Designing a minibinder against a Streptomyces RelE/ParE family toxin

How do you grip a surface where greasy side chains lie among charged groups and exposed backbone? Covering the nonpolar parts is generally favourable, but any polar group buried along the way loses its water and needs a new partner. This is the problem posed by the strands and loops of our target, a Streptomyces RelE/ParE family toxin from a type II toxin-antitoxin system.

Target sequence: MSFDDLWVWEYVFHAEDEISYSRLVRDEVKDIADQLVEMANLGIDPAELGEPTSGTARRHDLPCGGWFTTQSLPYSRPPLLAVVEVVPPFHPL

Starting minibinder, 79 residues: GPIPVIVEPDPDDPDKISILVDGLFVEVDKDGKFYRASVKKVYGKYFLTIHDKVNDNFYVYEISEDDAKKVAAALAAIQ

In silico complex, binder last:
Amino acid sequence: MSFDDLWVWEYVFHAEDEISYSRLVRDEVKDIADQLVEMANLGIDPAELGEPTSGTARRHDLPCGGWFTTQSLPYSRPPLLAVVEVVPPFHPL
Amino acid sequence: GPIPVIVEPDPDDPDKISILVDGLFVEVDKDGKFYRASVKKVYGKYFLTIHDKVNDNFYVYEISEDDAKKVAAALAAIQ
């Protein structure tokens, strides 16, 4: 197995949207996304994790009350768990 | 591999462009009312993300650097 076969994650949306949420939200996304990637690297299909939305995207609730959305790109090299949206709670800290 | 993208300004509306990728045709206006599009370089590759705001659906495509530059320029021109 080459290192090119190991899943990674990253944000794929607008940079300006990345600025719009707190360090707490960013840390919670990282914690969950790291776990999703770890499970994917153990052979669990990340497209089957989280709450289904329209299409193949998956929603993951954050402890702070927000959520984020992932799209799995298994044929990218490396395979990419793309974070396509982050929605913070109404009362950002 | 990268998926080809065709992006064109609307000849009759300076605030609108069209994007055709993988059989998906969308029109993007400056307000992002129905569709939003973005490009980002990630792990040495370029990705086009299209957000269908009506159905809350996302399409993510790996695209070439040249196509990414064309899409980014077209998006900037309607802002």
């Amino acid at each position: 197995m080459s290192f090119d076969d190991l899943w990674v994650w990253e944000y794929v949306f607008h940079a300006e949207d990345e600025i719009s949420y707190s360090r707490l939200v960013r840390d919670e996304v990282k914690d969950i996304a790291d776990q999703l990637v770890e499970m994917a690297n153990l052979g669990i299909d990340p497209a089957e994790l989280g709450e289904p939305t329209s299409g193949t995207a998956r929603r993951h609730d954050l402890p702070c009350g927000g959520w984020f959305t992932t799209q799995s790109l298994p044929y990218s090299r490396p395979p990419l768990l793309a974070v396509v949206e982050v929605v913070p709670p109404f009362h950002p800290l | 591999g990268p998926i080809p993208v065709i992006v064109e300004p609307d000849p009759d509306d300076p605030d609108k462009i069209s994007i055709l990728v993988d059989g998906l045709f969308v029109e993007v206006d400056k307000d992002g009312k129905f569709y939003r599009a973005s490009v980002k370089k990630v792990y040495g590759k370029y990705f086009l993300t299209i957000h269908d705001k009506v159905n809350d659906n996302f399409y993510v495509y790996e695209i070439s650097e040249d196509d990414a530059k064309k899409v980014a320029a077209a998006l900037a021109a309607i802002q």

Every structure and outcome here is a computed prediction, plausible but untested by experiment.

In the starting model, binder Lys40 and Tyr43 hydrogen-bond to the backbone of target Tyr11 and Trp9, respectively, and binder Lys45 to that of target Arg77. Binder Val42, Phe47, Phe58 and Val60 cover a patch that includes target Leu73, Leu80 and Val84. Each candidate makes one or more swaps in the parent, the best binder so far.

1. Does p.Val60Ile strengthen predicted binding to the target? No, it weakens it, and the parent stays. Binder Val60, on strand 6, rests against target Gln71 and Leu73. Isoleucine is only one carbon larger, yet the model cannot place this candidate reliably. In these surroundings, there may be too little room for the addition.

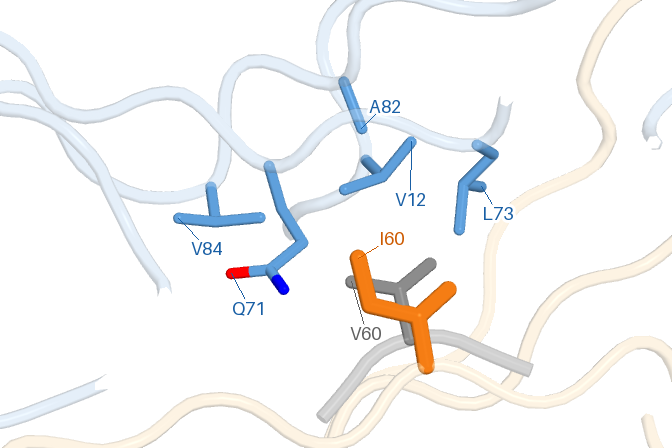
The p.Val60Ile swap, with the old side chain gray, the new one orange and target residues, including Gln71 and Leu73, blue. Each close-up shows one of several predicted models, with close polar atoms joined by dashes; some don't hold up in repeat predictions, and the text doesn't count them.

2. For modelled binding, is p.Asp12Asn an upgrade or a downgrade? Neither; it is a sideways move and is not kept. The swap removes a negative charge from a binder loop, but neither side chain holds a lasting contact with the target.

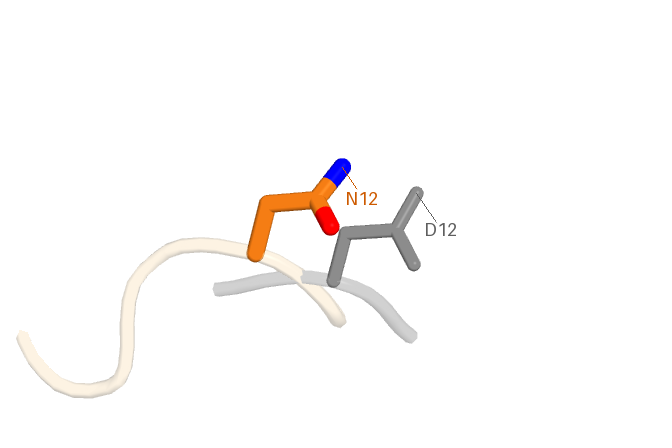
The p.Asp12Asn swap, with no target residue near enough to draw.

3. Any predicted binding penalty from p.Lys45Tyr? Yes, a penalty, so lysine stays. Binder Lys45 reaches from strand 5 to hydrogen-bond with the backbone of target Arg77. The tyrosine candidate finds no convincing position, perhaps because a stiff ring fits beside this target loop less easily than a slender, flexible chain.

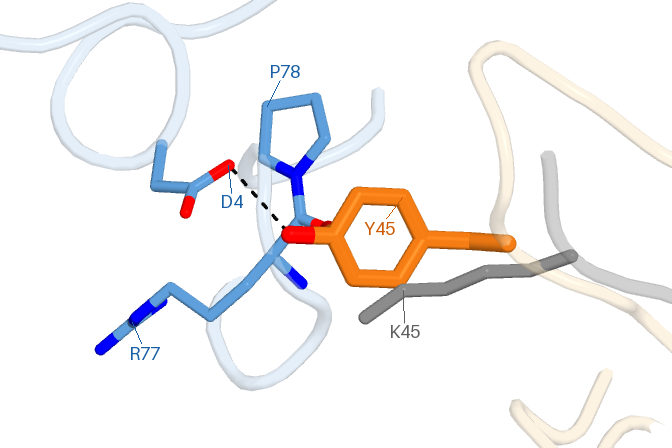
The p.Lys45Tyr swap beside target Asp4, Arg77 and Pro78.

4. In the model, is complex formation favoured or disfavoured by p.Tyr43Phe, p.Lys45Arg and p.Asn57Thr? Strongly disfavoured, and all are dropped. Binder Tyr43, in a loop, nestles against target Val8, Pro78 and Leu80 and bonds to the Trp9 backbone. Phenylalanine lacks the hydroxyl that probably makes that bond. Arginine enlarges the charged tip near target Arg77, while threonine replaces a residue that only grazes target Ser54 and Gly55. No dependable complex emerges, and no single swap can be blamed.

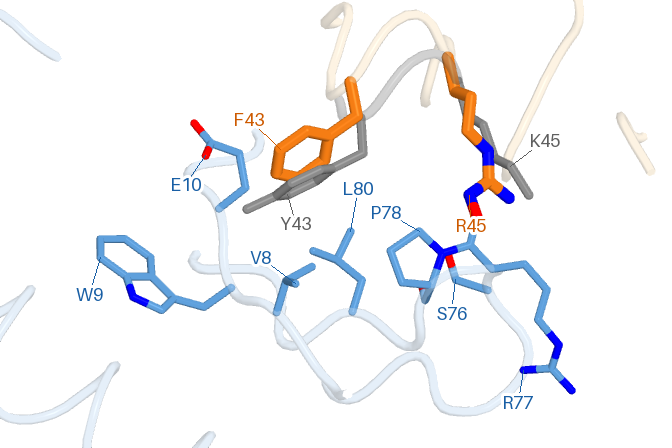
The p.Tyr43Phe and p.Lys45Arg swaps among target Val8, Trp9, Arg77, Pro78 and Leu80.

5. Do p.Ala37Asn, p.Tyr43Phe and p.Thr49Phe strengthen predicted binding? No, it gets much weaker, and the parent stands. Binder Ala37, on strand 4, has no regular target partner, but binder Tyr43 and Thr49 bond to the backbone of target Trp9 and Val12. Phenylalanine removes the hydroxyl from each, which could leave that backbone unsatisfied. The candidate's placement is too uncertain to check this idea.

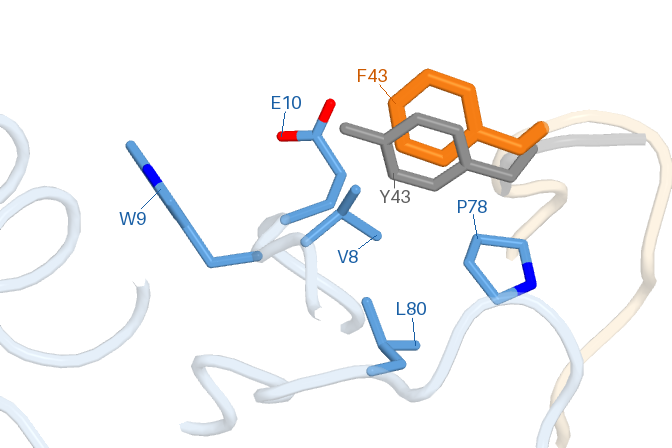
The p.Tyr43Phe swap, laid onto the parent's pose, near target Val8, Trp9, Pro78 and Leu80.

6. For computed binding, is the combination of p.Asp12Asn, p.Phe34Tyr and p.Phe47Leu an upgrade or a downgrade? An upgrade, and it becomes the parent. Binder loop positions 12 and 34 make no persistent target contact before or after. On strand 5, Phe47 presses against target Leu73 and Leu80, whereas the smaller leucine only brushes them and Val12. Binder Arg36, Thr49 and His51 now meet target Phe13, although Thr49 loses its bond to the target backbone. Less bulk may let the surfaces settle differently, but the credit belongs to the set.

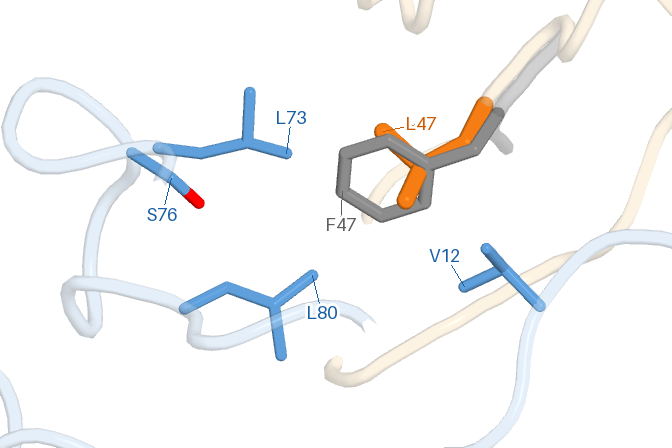
The p.Phe47Leu swap with target Val12, Leu73, Ser76 and Leu80.

7. Any predicted binding penalty from p.Val60Ile in this parent? None; it is a bonus, and is carried forward. Isoleucine lies against target Gln71 and Leu73, as valine does. The backbone of binder Phe58 gains a hydrogen bond to target Gln71, while binder Asn55 and Asn57 lose theirs to the target's Ser54–Gly55 loop. The same swap hurts the starting design, so context matters. Binder positions 47 and 60 both border target Leu73, and shrinking one plausibly makes room to enlarge the other.

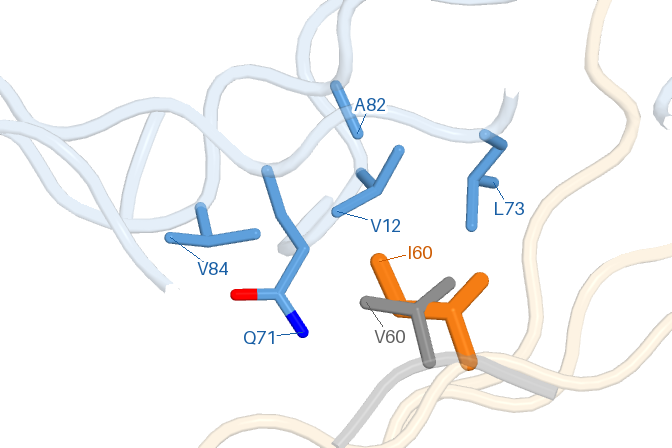
The p.Val60Ile swap facing target Val12, Gln71, Leu73, Ala82 and Val84.

8. Is modelled complex formation favoured or disfavoured by p.Lys45Trp? Heavily disfavoured, so the parent is unchanged. Here binder Lys45 leans on target Arg77, and with tryptophan the model settles on no trustworthy arrangement. As with tyrosine, a broad, rigid ring seems ill suited to this spot.

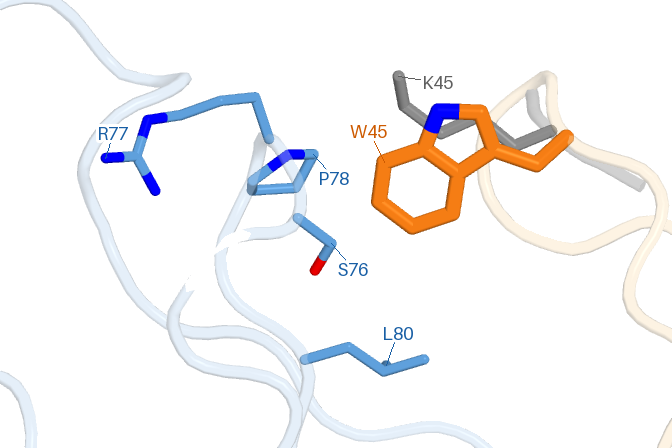
The p.Lys45Trp swap near target Ser76, Arg77, Pro78 and Leu80.

9. Do p.Asp22Gly, p.Val26Ala and p.Val39Ala strengthen predicted binding? Yes, they do, and all enter the parent. Each trims a binder side chain that has no stable target contact, in a loop, strand 3 and strand 4 respectively. Afterwards Ala39 just reaches target His14, and binder Lys45 no longer rests on target Arg77. These small changes do not explain the gain.

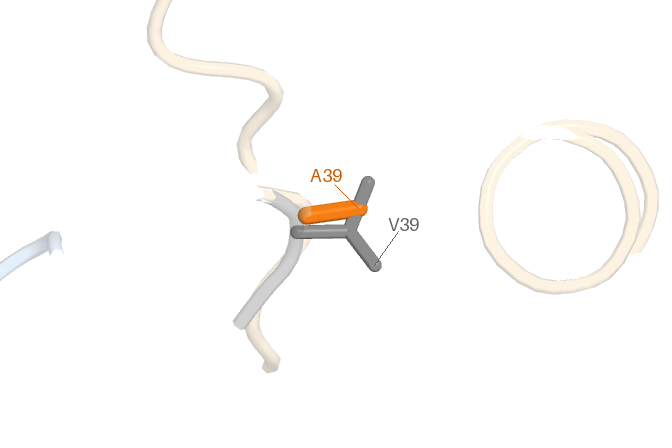
The p.Val39Ala swap, with no target residue close enough to show.

10. For expected binding, is the candidate with p.Asn57Glu, p.Phe58Tyr and p.Ile60Leu an upgrade or a downgrade? A downgrade, and it is set aside. All the swaps lie on binder strand 6. Glu57 keeps a bond to the backbone of target Thr56, adds one to its side chain and touches Gly55. Tyr58 still covers target Phe13 and Val84 but now hydrogen-bonds to Glu85, and Leu60 reaches target Val12 as well as Gln71 and Leu73. Extra contacts need not help: the new polar bonds may not repay the cost of shedding water.

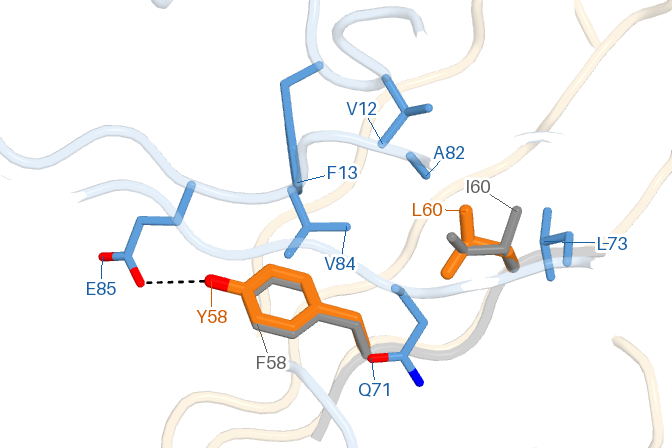
The p.Phe58Tyr and p.Ile60Leu swaps with target Val12, Phe13, Gln71, Leu73, Val84 and Glu85.

11. Any computed binding penalty from p.Leu47Val? Yes, a large one, so leucine remains. Binder Leu47 skims target Leu80, and the shorter valine loses even that, although binder Thr49 regains its bond to the backbone of target Val12. So light a contact hardly explains the drop; leucine may also fill space that supports its binder neighbours.

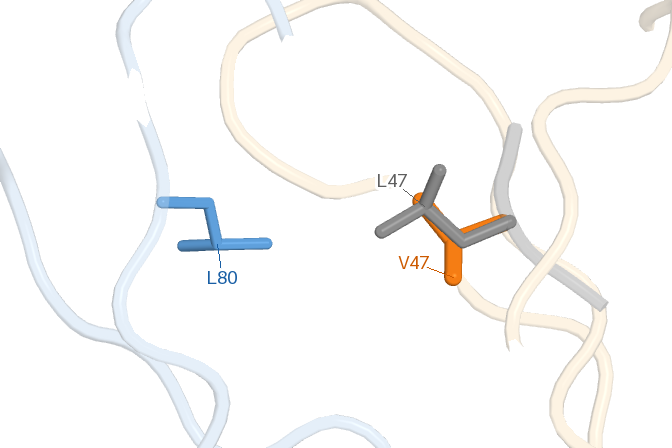
The p.Leu47Val swap next to target Leu80.

12. Is predicted complex formation favoured or disfavoured by p.Ala72Asp? Favoured, and this candidate becomes the parent. Position 72 sits on the binder's helix, where neither residue engages the target consistently. Elsewhere, the backbone of binder Ala39 gains a hydrogen bond to target His14. Target Phe13 leaves binder Arg36, Thr49 and Phe58 for Lys40, which lies against it and bonds to its backbone. This rearrangement may underlie the gain, but the contacts do not show how the new charge would cause it.

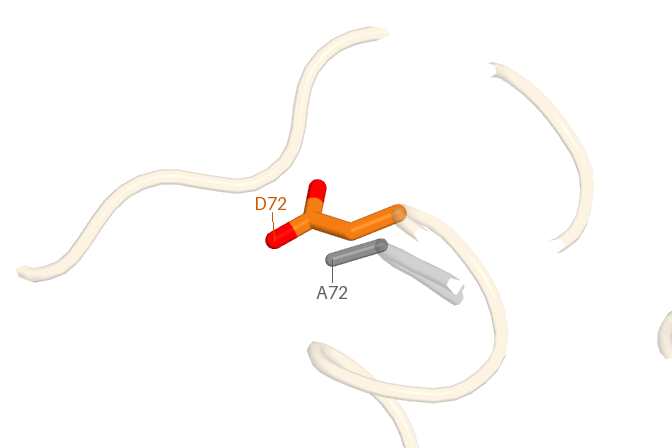
The p.Ala72Asp swap, with no target residue within drawing range.

13. Does p.Phe25Tyr strengthen modelled binding? No, it gets weaker, and phenylalanine stays. Neither ring at this position on binder strand 3 keeps in touch with the target, so the interface offers no explanation. The added hydroxyl might disturb the binder's own packing.

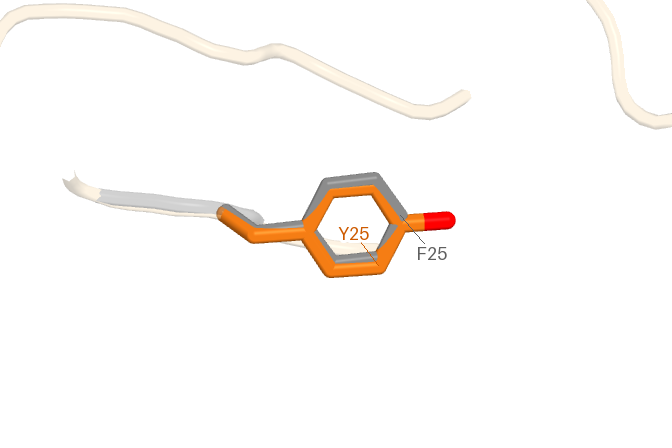
The p.Phe25Tyr swap, with no target residue near enough to appear.

14. For predicted binding, are p.Lys40Trp, p.Lys45Gln and p.Asn57Ser together an upgrade or a downgrade? A steep downgrade, and none is kept. Binder Lys40, on strand 4, lies along target Val12, Phe13 and His14 and bonds to the backbone of Tyr11 and Phe13. Tryptophan preserves all of this except the Phe13 bond. Binder Gln45 bonds to target Ser76 instead of the Arg77 backbone, and binder Ser57, like asparagine, only grazes target Ser54. The lost backbone bonds may outweigh new ones made by binder Thr49 and Asp56, though the swaps' effects cannot be separated.

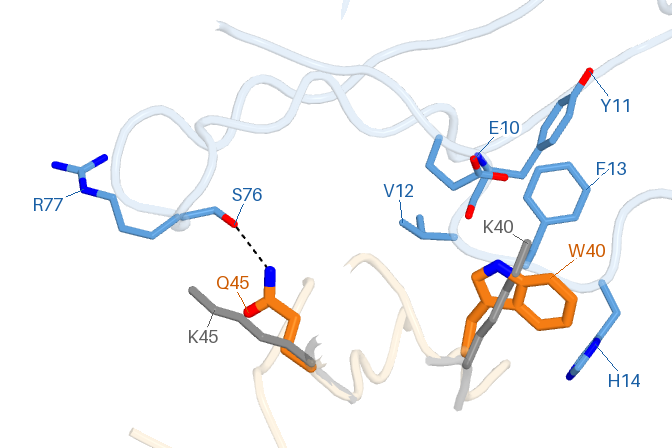
The p.Lys40Trp and p.Lys45Gln swaps with target Tyr11, Val12, Phe13, His14, Ser76 and Arg77.

15. Any modelled binding penalty from p.Leu47Ile, p.Phe58Trp and p.Ile60Phe? Yes, a heavy one, and the parent holds. Binder Ile47 keeps only a faint touch on target Leu80. The larger side chains retain their partners and reach further, Trp58 to target Phe13 and Phe60 to target Val84. Meanwhile binder Ala39 and Lys40 lose their bonds to target His14 and Phe13, suggesting that the reshaped patch unsettles the hold on that loop.

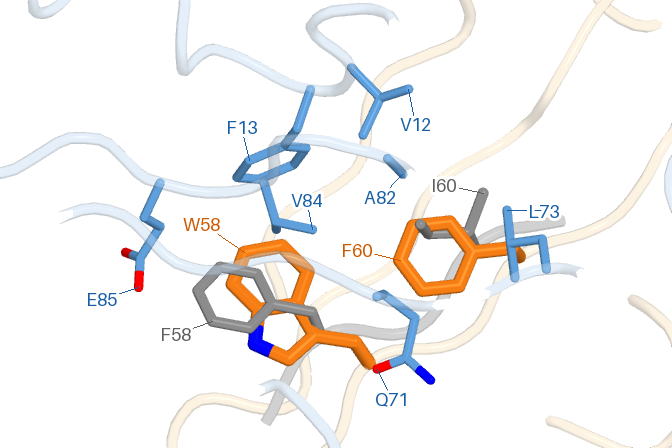
The p.Phe58Trp and p.Ile60Phe swaps facing target Phe13, Gln71, Leu73, Val84 and Glu85.

16. Is computed complex formation favoured or disfavoured by p.Lys40Phe? Strongly disfavoured, so lysine is retained. The ring lies against target Tyr11, Val12 and Phe13, but lysine's hydrogen bonds to the target backbone and its His14 contact disappear. Made alone, this swap suggests that nonpolar contact is not enough here: lysine offers both a hydrocarbon stem and a tip that donates hydrogen bonds.

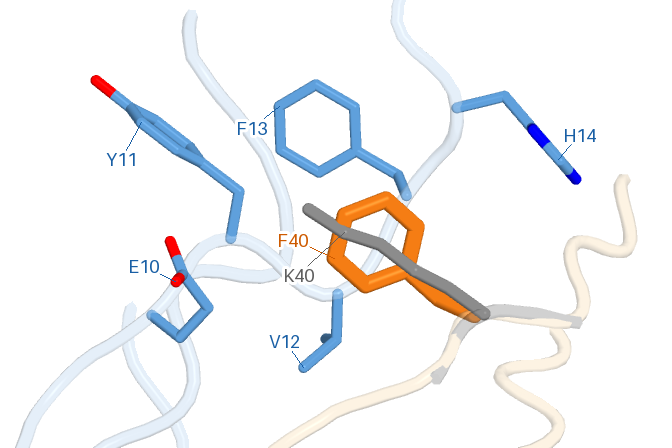
The p.Lys40Phe swap beside target Glu10, Tyr11, Val12, Phe13 and His14.

17. Does p.Lys45Tyr strengthen predicted binding in the present parent? No, it gets far weaker, and the swap is discarded. Tyrosine rests on target Ser76 and gives up lysine's bond to the Arg77 backbone. Binder Ala39 and Lys40 also lose their bonds to target His14 and Phe13, so a poor local fit may spread across the interface.

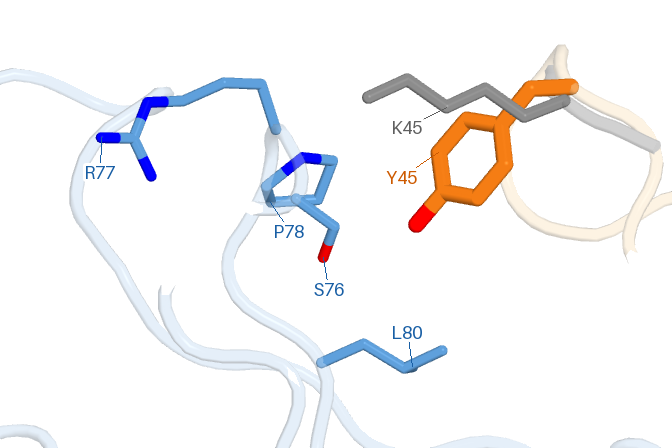
The p.Lys45Tyr swap with target Ser76, Arg77, Pro78 and Leu80.

18. For modelled binding, is p.Phe58Glu an upgrade or a downgrade? A severe downgrade, leaving the parent in place. Binder Phe58 covers target Val84 and Glu85, while the glutamate candidate cannot be positioned with any certainty. It probably pays twice, removing a nonpolar cover and bringing a negative charge towards target Glu85.

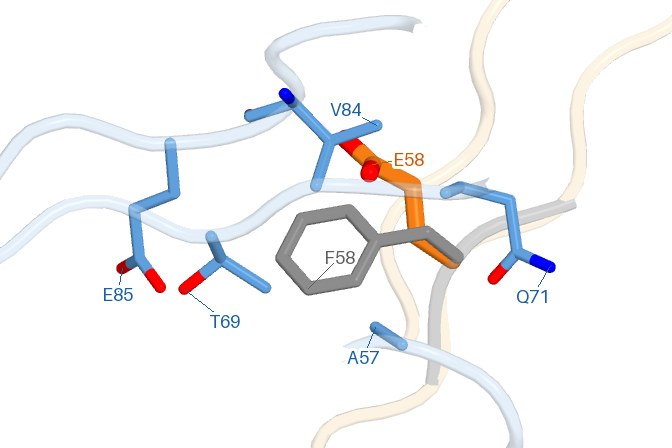
The p.Phe58Glu swap, laid onto the parent's pose, near target Thr69, Gln71, Val84 and Glu85.

19. Any predicted binding penalty from p.Ile60Asn? Yes, a large one, and isoleucine stays. Asparagine still touches target Leu73 but leaves Gln71 and hydrogen-bonds to Ser76. The binder shifts, gaining contacts with target Phe13 and Glu10 while its Ala39 and Lys40 lose their bonds to target His14 and Tyr11. A polar amide seems unable to seat the binder on this patch as isoleucine does.

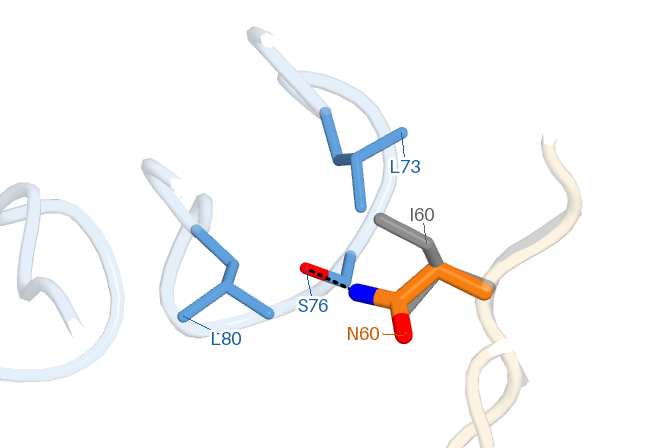
The p.Ile60Asn swap, with the parent laid onto the new pose, near target Leu73, Ser76 and Leu80.

The best design overall is candidate 12, which carries p.Asp12Asn, p.Asp22Gly, p.Val26Ala, p.Phe34Tyr, p.Val39Ala, p.Phe47Leu, p.Val60Ile and p.Ala72Asp. It is predicted to be far better than the start, and its interface is modelled with confidence.

Final sequence: GPIPVIVEPDPNDPDKISILVGGLFAEVDKDGKYYRASAKKVYGKYLLTIHDKVNDNFYIYEISEDDAKKVDAALAAIQ

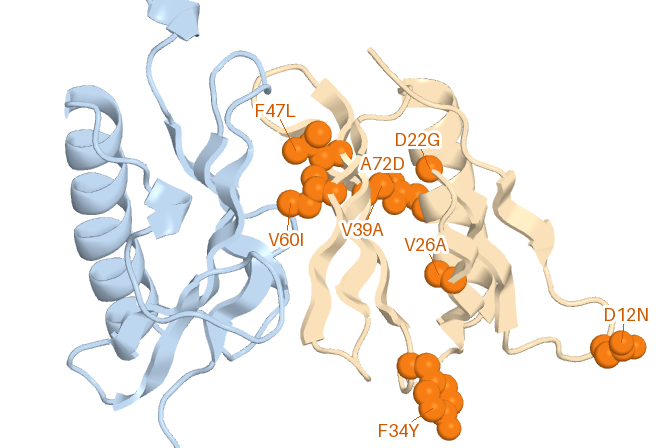
The whole final complex, with the target pale blue, the binder pale orange and side chains that differ from the start as orange spheres.

What, then, does this target want? The predictions favour a binder that satisfies its exposed backbone. Binder Lys40 serves target Tyr11 and Phe13, binder Tyr43 serves target Trp9, and binder Lys45 serves target Arg77. Flexible lysines are preferred to aromatic rings at 40 and 45. Tyrosine at 43 and threonine at 49 look worth keeping, although they are only ever changed alongside other residues.

For packing, the predictions favour nonpolar side chains of the appropriate size: binder Phe58 over target Val84 and Glu85, and binder Ile60 against target Gln71 and Leu73, with leucine nearby at binder position 47. Binder Val42, never varied, covers target Glu10 and Leu80. The model argues against an acid at 58, an amide at 60, valine at 47 and wholesale enlargement of this patch. It also favours Asp72 and the trimmed set at 22, 26 and 39, for reasons the contacts leave unclear. Finally, judge each swap in its context, since the same isoleucine is predicted to harm one parent and help another.